# Side-chain swaps in a nanobody against a BrnT family toxin

The target is a BrnT family toxin: MFEWDEEKNRSNIRKHGVGFQTAIRIFEGAVLSWVDERAAYGETRYHSIGQIEGIVFLAVIHTDRAGRTRIISARPANRRERKRYDEEIRKRTEP

The starting nanobody, numbered sequentially along its chain: EVQLVESGGGLVQAGGSLRLSCVASGIGANTNAMAWYRQPPGNERDWVATILPSLTDYADSVKGRFTVSRDNAKNTLYLQMNSLEPEDTATYYCWDILNEIWGQGTLVTVSS

A model of the two together, with the target as the first chain:
């Protein structure tokens, strides 16, 4: 179950060309996730790298709110993030 | 690296149509994840449309009038603009979402 602030969604589209309704599609496939160590904000934030149709790689920041996934931002994954995703996901699929 | 070149802008009367093109070239160029933006004179750049492998999305102000499409064999992105209004007057830019590269823009002027 996903949620977001519509003002942030509009800003994200203006900046990156990608809306949160599109970005959440990365969770339909394999996702590489980790905790944002800046926990000083009072709630745990996650950084997730995923892909849409094997082509569109996104980096999504999100948090958990009462069992819902709240999307904070979404942007294209950079080269290092894409490389990390490929390496880690390949390990999961290779014996 | 990747370069984007827009064309097809010009002067058109309200109610008319234009088709913009954006050609992607250079190593790694493709049209898999692209967007159109526009910048009205004296204003900020606004999002117009996005096209991904199996998804298109449009700003509310252009839904039903504009259609984004692509020809992957030609590395070309298109924007078909119908029922043009004076408020559509702007410089139109294509944007490569994954490489984060802008084109140089093509001016569309819609007269009443």
């Amino acid at each position: 179950m996903f949620e977001w602030d519509e003002e942030k969604n509009r800003s994200n589209i203006r900046k990156h060309g990608v809306g949160f309704q599109t970005a959440i599609r990365i969770f339909e496939g394999a996702v590489l996730s980790w905790v944002d160590e800046r926990a000083a904000y009072g709630e745990t934030r996650y950084h997730s790298i995923g892909q849409i149709e094997g082509i569109v790689f996104l980096a999504v920041i999100h948090t958990d709110r009462a069992g819902r996934t709240r999307i904070i931002s979404a942007r294209p994954a950079n080269r290092r993030e894409r490389k990390r995703y490929d390496e880690e996901i390949r390990k999961r699929t290779e014996p | 690296e990747v370069q984007l070149v827009e064309s097809g802008g010009g002067l058109v009367q309200a109610g008319g149509s234009l088709r913009l093109s954006c050609v992607a070239s250079g190593i790694g160029a493709n049209t898999n994840a692209m967007a159109w933006y526009r910048q009205p004179p004296g204003n900020e750049r606004d999002w117009v449309a996005t096209i991904l492998p199996s998804l298109t999305d449009y700003a509310d102000s252009v839904k039903g009038r504009f259609t984004v499409s692509r020809d992957n064999a030609k590395n070309t992105l298109y924007l078909q603009m119908n029922s043009l209004e004076p408020e559509d007057t702007a410089t139109y830019y294509c944007w490569d979402i994954l490489n984060e590269i802008w084109g140089q823009g093509t001016l569309v002027t819609v007269s009443s």

Every structure and outcome below comes from prediction, and none from measurement.

## Candidate 1: Leu98→Ile

It would seem that Leu98→Ile leaves predicted affinity lower than in the parent, meaning the best design so far. In the binder's CDR3 loop, Leu98 rests against target Val56, whereas isoleucine only grazes target Ile55. Branching closer to the backbone probably spoils the fit against Val56. The parent stays.

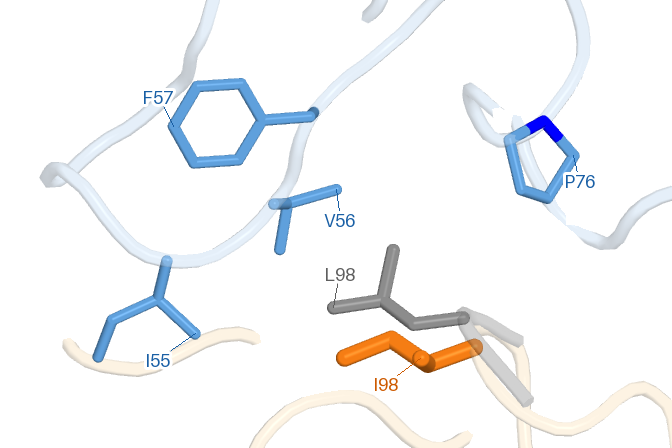
Leu98→Ile, with the old side chain gray, the new one orange, and target Ile55, Val56, Phe57 and Pro76 blue. Dashes in these pictures mark polar contacts in a single prediction; the description keeps to bonds found in a majority of the models.

## Candidate 2: Ser54→Asp and Leu98→Trp

The predicted effect of Ser54→Asp with Leu98→Trp is a large reduction in binding. In the parent, Ser54 in CDR2 hydrogen-bonds to target Glu53, and Leu98 meets target Val56. The candidate cannot be placed reliably on the target, so repulsion between acids and crowding by tryptophan are only possibilities. Neither swap is kept.

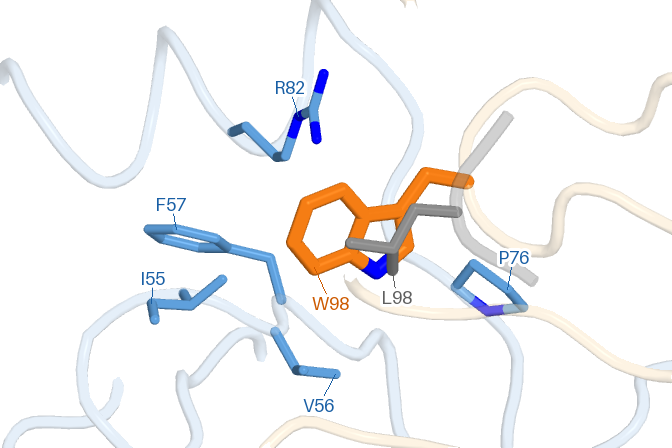
Leu98→Trp, with target Ile55, Val56, Pro76 and Arg82.

## Candidate 3: Glu100→Lys

Applied to this binder, Glu100→Lys is predicted to be detrimental to binding. Glu100 in CDR3 lies against target Pro76, while lysine finds no lasting partner. Losing that contact may explain the cost, and the swap is dropped.

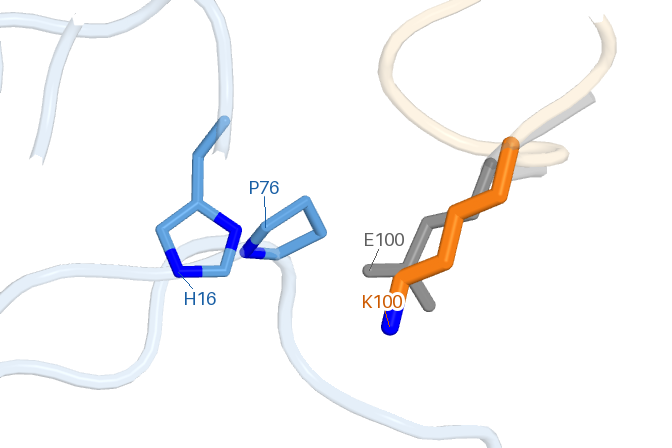
Glu100→Lys, with target His16 and Pro76.

## Candidate 4: Leu98→Ala and Glu100→Asp

The modelled complex bearing Leu98→Ala and Glu100→Asp is likely far looser than the parent's. Both swaps shorten CDR3 side chains that reach the target, at Val56 and Pro76 respectively. They may now fall short, but no dependable binding arrangement emerges to confirm it. The parent stays.

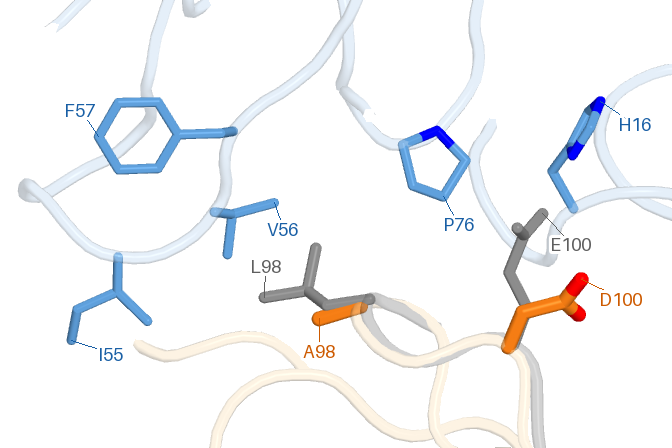
Leu98→Ala and Glu100→Asp laid onto the parent's pose, with target His16, Val56 and Pro76.

## Candidate 5: Thr50→Phe

With Thr50→Phe, the binder is expected to bind much less tightly. Thr50 in CDR2 hydrogen-bonds to the backbone of target Gly17. Phenylalanine lacks the hydroxyl, and its rigid ring may not fit so near the target's main chain, although the candidate's placement is too uncertain to tell. Threonine is retained.

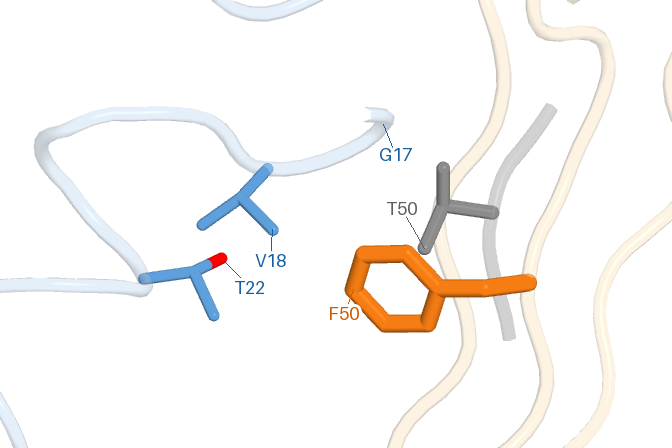
Thr50→Phe, with target Gly17, Val18 and Thr22.

## Candidate 6: Thr50→Leu

It would seem that Thr50→Leu leaves predicted affinity about where it was. Leucine gives up the bond to target Gly17 and only brushes target Thr22 and Arg25, and the binder shifts position.

Binder Asn32 leaves target Ile55, and binder Tyr37 loses its bonds to the backbone of target Ile13 and Arg14. In exchange, framework residues Tyr37, Glu44 and Trp47 settle against target Ile13, Arg10 and Gln21, respectively. Gains and losses appear to cancel, and the parent stays.

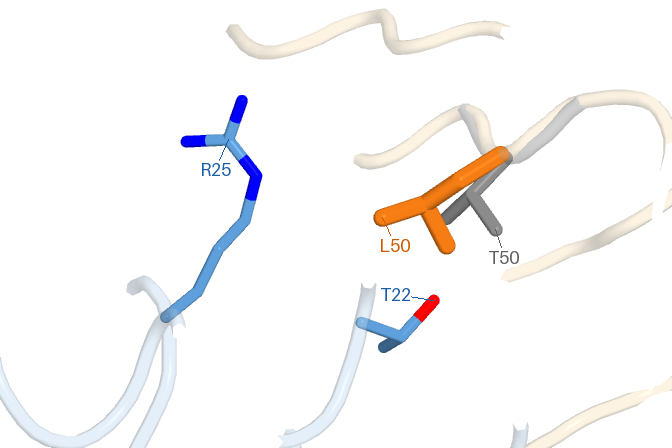
Thr50→Leu, with the parent laid onto the new pose beside target Thr22 and Arg25.

## Candidate 7: Pro53→Val and Asp57→Glu

The computed effect of Pro53→Val with Asp57→Glu, both in CDR2, is an improvement in binding. Valine keeps proline's contacts with target Ile55 and Val56 and adds target Glu53. Asp57 has no stable partner, but glutamate, one carbon longer, hydrogen-bonds to target Thr22 and the backbone of target Gly19.

Nearby, the backbone of binder Ser54 gains a bond to target Glu53, and binder Leu55 settles onto target Arg25 and Ile52. Binder Trp95 loses its bond to the backbone of target His16. Longer reach and a less constrained loop may both help, and this candidate becomes the parent.

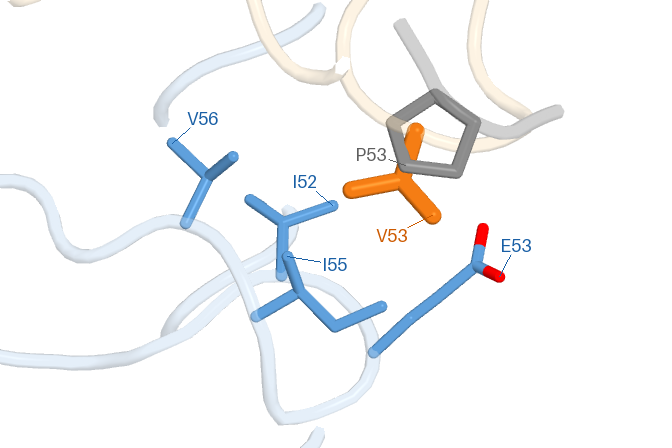
Pro53→Val, with target Ile52, Glu53, Ile55 and Val56.

## Candidate 8: Leu55→Asp and Trp95→Glu

Applied together, Leu55→Asp and Trp95→Glu are predicted to be highly detrimental to binding. In CDR2, aspartate forms a salt bridge with target Arg25 and touches target Thr22, but it loses leucine's contact with target Ile52 and sits near the like charge of target Glu53. The backbone bond from binder Ser54 to that glutamate disappears.

In CDR3, Glu95 lacks even tryptophan's light touch on target His16. The salt bridge apparently cannot repay these losses, and both swaps are dropped.

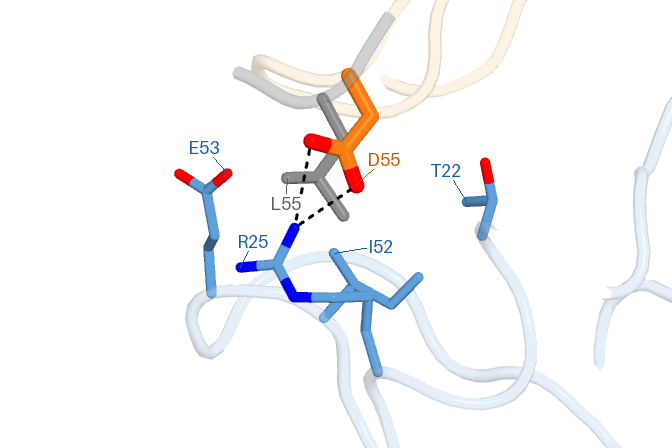
Leu55→Asp, with target Thr22, Arg25, Ile52 and Glu53.

## Candidate 9: Leu55→Met and Leu98→His

The modelled complex bearing Leu55→Met and Leu98→His is likely much looser than the parent's. Methionine preserves the contacts with target Arg25 and Ile52 and adds Thr22. Binder Leu98 lies on target Pro76 in this parent, whereas histidine meets target Val56. A polar ring on that nonpolar surface may be costly, as may the accompanying loss of binder Ser54's backbone bond to target Glu53. The parent stays.

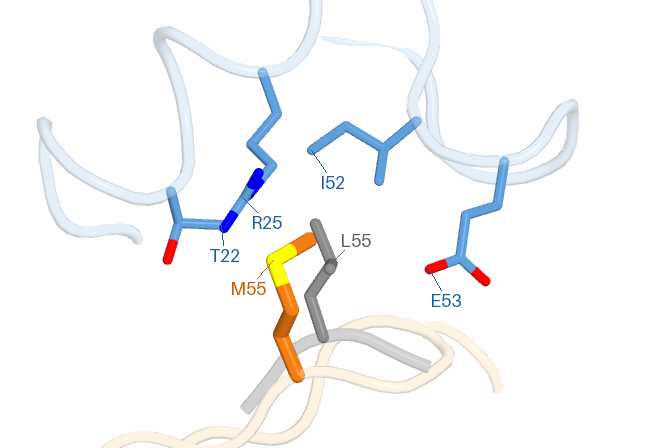
Leu55→Met, with target Thr22, Arg25, Ile52 and Glu53.

## Candidate 10: Asn32→Phe and Glu100→Lys

With Asn32→Phe and Glu100→Lys, the binder is expected to bind more tightly. Position 32 in CDR1 touches target Ile55 before and after, and a hydrophobic ring plausibly suits that partner better than an amide.

Lysine at 100 was harmful in candidate 3, but in this parent Glu100 has no lasting contact to lose, and lysine makes none. The contacts thus point toward phenylalanine without isolating its effect. Both swaps pass into the new parent.

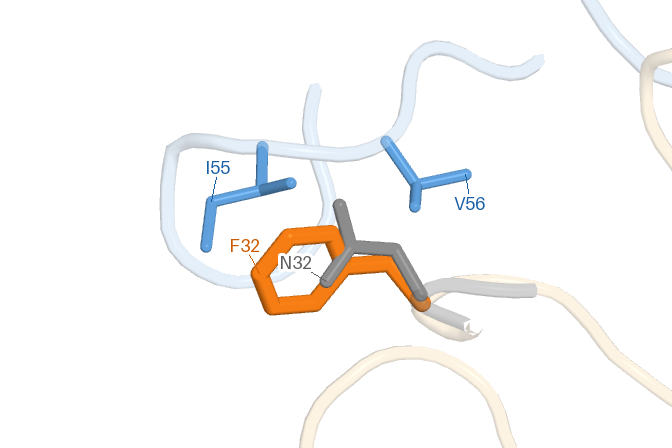
Asn32→Phe, with target Ile55 and Val56.

## Candidate 11: Phe32→Tyr and Leu55→Met

It would seem that Phe32→Tyr and Leu55→Met leave predicted affinity roughly unchanged. Either ring covers target Ile55. Methionine holds target Thr22 and Arg25 but lets go of target Ile52. Perhaps in compensation, binder Leu52 picks up target Ile52 and Val56, and binder Tyr37 meets target Arg14.

Neither swap is kept, though tolerance of methionine here casts suspicion on the histidine in candidate 9.

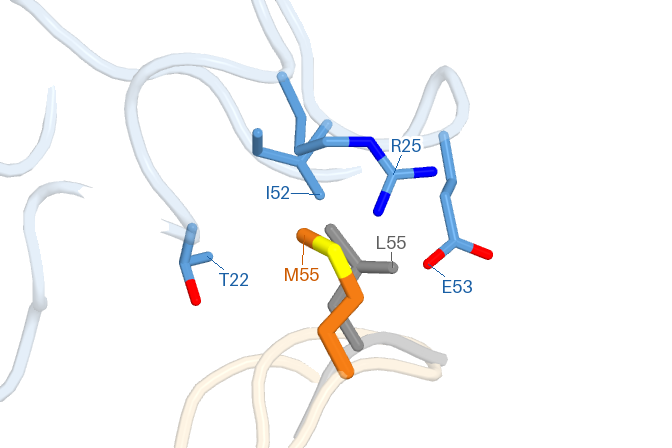
Leu55→Met, with target Thr22, Arg25, Ile52 and Glu53.

## Candidate 12: Trp95→Tyr and Ile97→Thr

Judged against the parent, the predicted effect of Trp95→Tyr with Ile97→Thr is reduced binding. In the parent's CDR3, Trp95 leans on target His16, and Ile97 on target Gly17 and Pro76. Tyrosine only skims target Lys15 and His16, and threonine only skims His16 and Pro76. The smaller, more polar pair probably fills this space less well and is discarded.

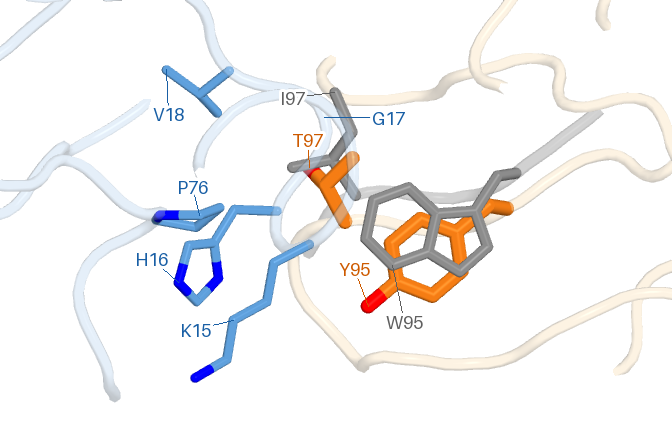
Trp95→Tyr and Ile97→Thr, with target Lys15, His16, Gly17 and Pro76.

## Candidate 13: Trp95→Asp and Ile97→Ala

Applied to the same parent, Trp95→Asp and Ile97→Ala are predicted to weaken binding severely. Aspartate loses tryptophan's hold on target His16, while alanine leaves target Gly17 and scarcely reaches Pro76. Together with candidate 12, this suggests that the cost grows as the pair loses nonpolar bulk. The parent stays.

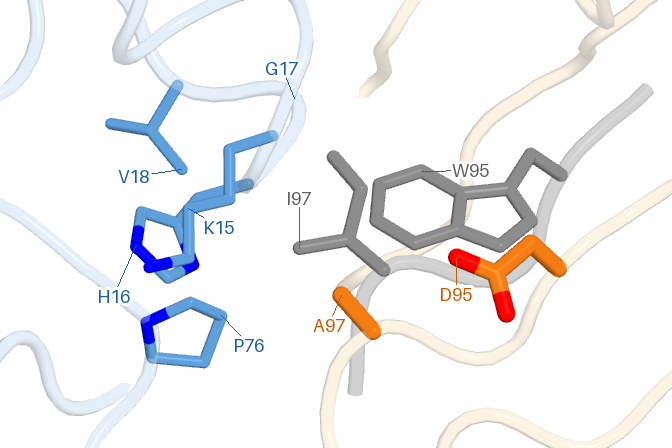
Trp95→Asp and Ile97→Ala, with target His16, Gly17 and Pro76.

## Candidate 14: Leu52→Trp and Ser54→Tyr

The modelled complex bearing Leu52→Trp and Ser54→Tyr is likely far looser than the parent's. In CDR2, tryptophan keeps leucine's contacts with target Val18 and Thr22 and adds Val56 and Leu58. Tyrosine retains the backbone bond to target Glu53 but replaces serine's side-chain bond with packing.

Binder Val53 and Leu55 gain backbone bonds to that glutamate, yet Val53 leaves target Ile52 and Val56, and Leu55 leaves target Thr22. The bulky pair may pry the loop off its hydrophobic footing, and it is dropped.

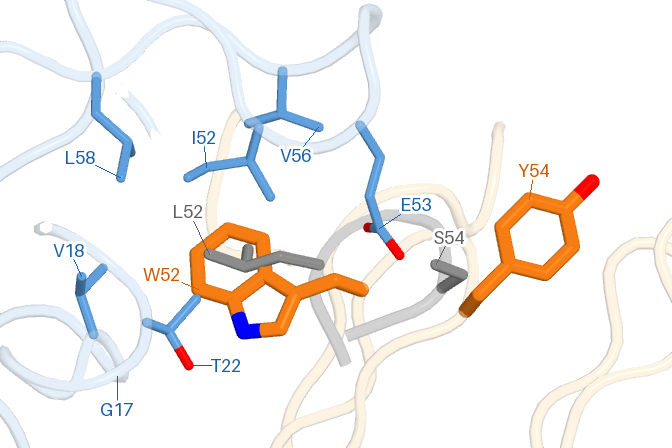
Leu52→Trp and Ser54→Tyr, with target Val18, Thr22, Glu53, Val56 and Leu58.

## Candidate 15: Leu52→Ile

With Leu52→Ile, the binder is expected to bind more tightly. Isoleucine maintains leucine's contacts with target Val18 and Thr22 and also reaches the target's Ile52 and Val56. The two side chains are the same size, so the gain probably comes from a shape better matched to this hydrophobic patch. This candidate becomes the parent.

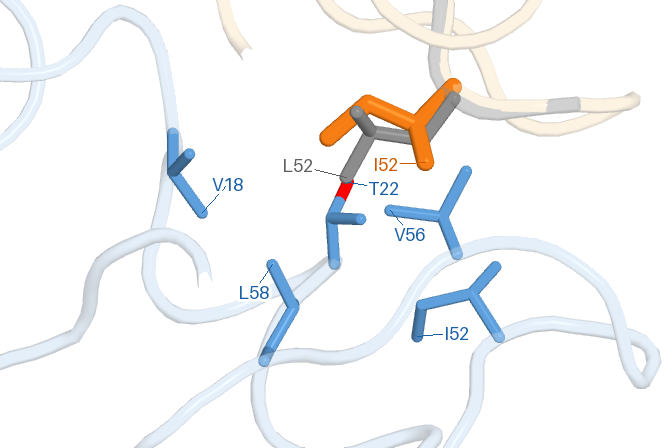
Leu52→Ile, with target Val18, Thr22, Ile52 and Val56.

## Candidate 16: Ile52→Leu and Glu57→Asn

It would seem that Ile52→Leu and Glu57→Asn leave predicted affinity much lower. The first swap undoes the preceding gain, giving up target Ile52 and Val56. Asparagine still bonds to target Thr22 but loses both the packing and the backbone bond at target Gly19. Its shorter reach probably adds to the cost, and the parent stays.

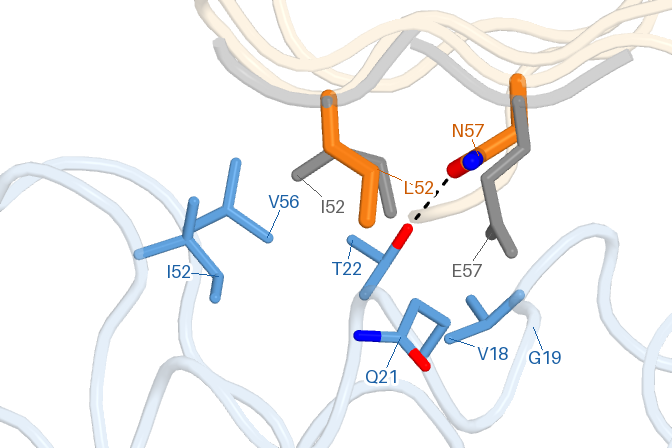
Ile52→Leu and Glu57→Asn, with target Gly19, Thr22, Ile52 and Val56.

## Candidate 17: Ser54→Ala and Leu55→Asp

The computed effect of Ser54→Ala with Leu55→Asp is a reduction in binding. Alanine makes neither the side-chain nor the backbone bond to target Glu53. Aspartate forms a salt bridge with target Arg25 but abandons target Thr22 and Ile52, and binder Ile52 also parts from target Ile52. Again, a charge pair seems insufficient to offset the lost contacts. Neither swap is kept.

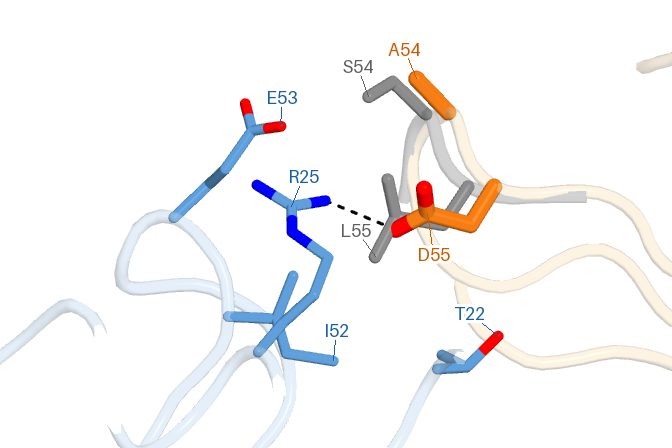
Ser54→Ala and Leu55→Asp, with target Thr22, Arg25, Ile52 and Glu53.

## Candidate 18: Phe32→Tyr and Leu55→Ile

Applied to this binder, Phe32→Tyr and Leu55→Ile are predicted to be about neutral for binding. Tyrosine takes over phenylalanine's place on target Ile55. The new isoleucine touches target Thr22, Arg25 and Ile52, as leucine does, along with Glu53. These conservative swaps appear to preserve the fit, and the parent stays.

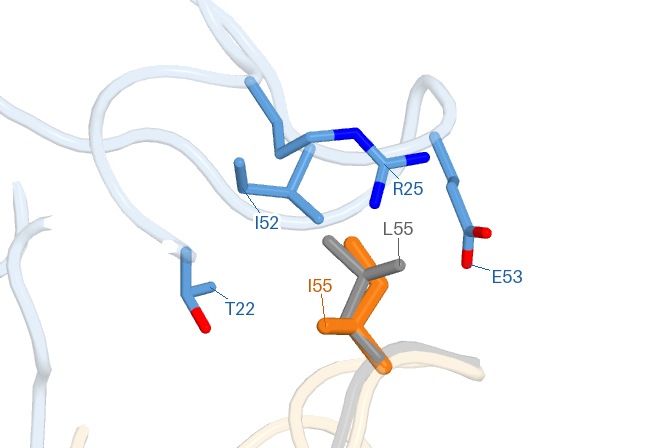
Leu55→Ile, with target Thr22, Arg25, Ile52 and Glu53.

## Candidate 19: Leu55→His and Leu98→Pro

The modelled complex bearing Leu55→His and Leu98→Pro is likely about as tight as the parent's. Histidine leaves target Thr22 and Ile52, but lies against target Arg25 and Glu53 and hydrogen-bonds to both. Proline keeps only a trace of leucine's contact with target Pro76, and binder Glu57 no longer presses on target Gly19. The new bonds may balance the lost packing. Neither swap is carried forward.

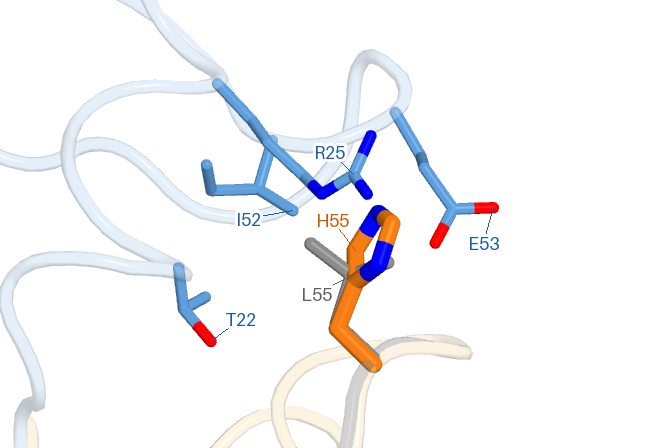
Leu55→His, with target Thr22, Arg25, Ile52 and Glu53.

## The final design

The best design overall is candidate 15, which carries Asn32→Phe, Leu52→Ile, Pro53→Val, Asp57→Glu and Glu100→Lys. It is predicted to bind far better than the starting nanobody, and its interface is modelled with confidence.

Its sequence: EVQLVESGGGLVQAGGSLRLSCVASGIGANTFAMAWYRQPPGNERDWVATIIVSLTEYADSVKGRFTVSRDNAKNTLYLQMNSLEPEDTATYYCWDILNKIWGQGTLVTVSS

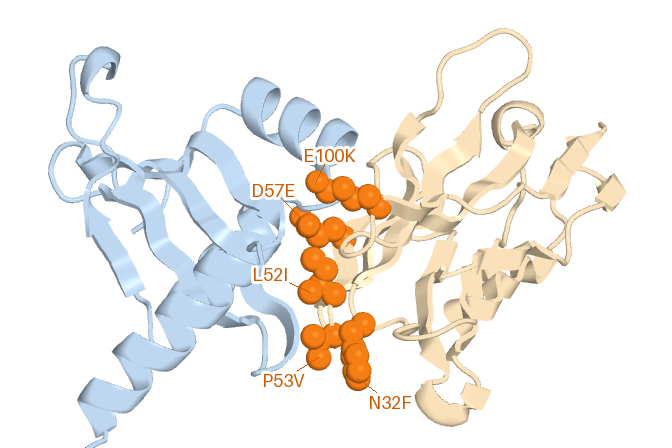
The whole final complex, with the target pale blue, the binder pale orange, and side chains that differ from the start as orange spheres.

## What this target wants from a binder

The predictions favor a CDR2 that lays medium-sized hydrophobic side chains on the patch formed by target Val18, Ile52, Ile55 and Val56. Binder Ile52 has the clearest support, since its gain appears in a single swap, and binder Val53 sits alongside it. At binder position 55, leucine serves well, while isoleucine, methionine and histidine each appear in a neutral pair.

Around this patch, the predictions favor polar groups of suitable reach: binder Thr50 for the backbone of target Gly17, binder Ser54 for target Glu53, and binder Glu57 for target Gly19 and Thr22. They also favor an aromatic ring at binder position 32 against target Ile55, and nonpolar bulk in CDR3, where Trp95, Ile97 and Leu98 face target His16, Gly17 and Pro76. Framework Tyr37 and Trp47 hold the target helix around Ile13, though neither is varied, and binder Lys100 shows no benefit of its own.

The changes to avoid, on these predictions, are large rings at binder positions 50, 52 and 54, aspartate at 55, a shorter side chain at 57, and smaller or acidic replacements across 95 and 97. Position 98 also calls for care, as most candidates that alter it fare worse. Much of this evidence comes from paired swaps, and the contacts at positions 98 and 100 show that a residue's role can change as the rest of the binder changes.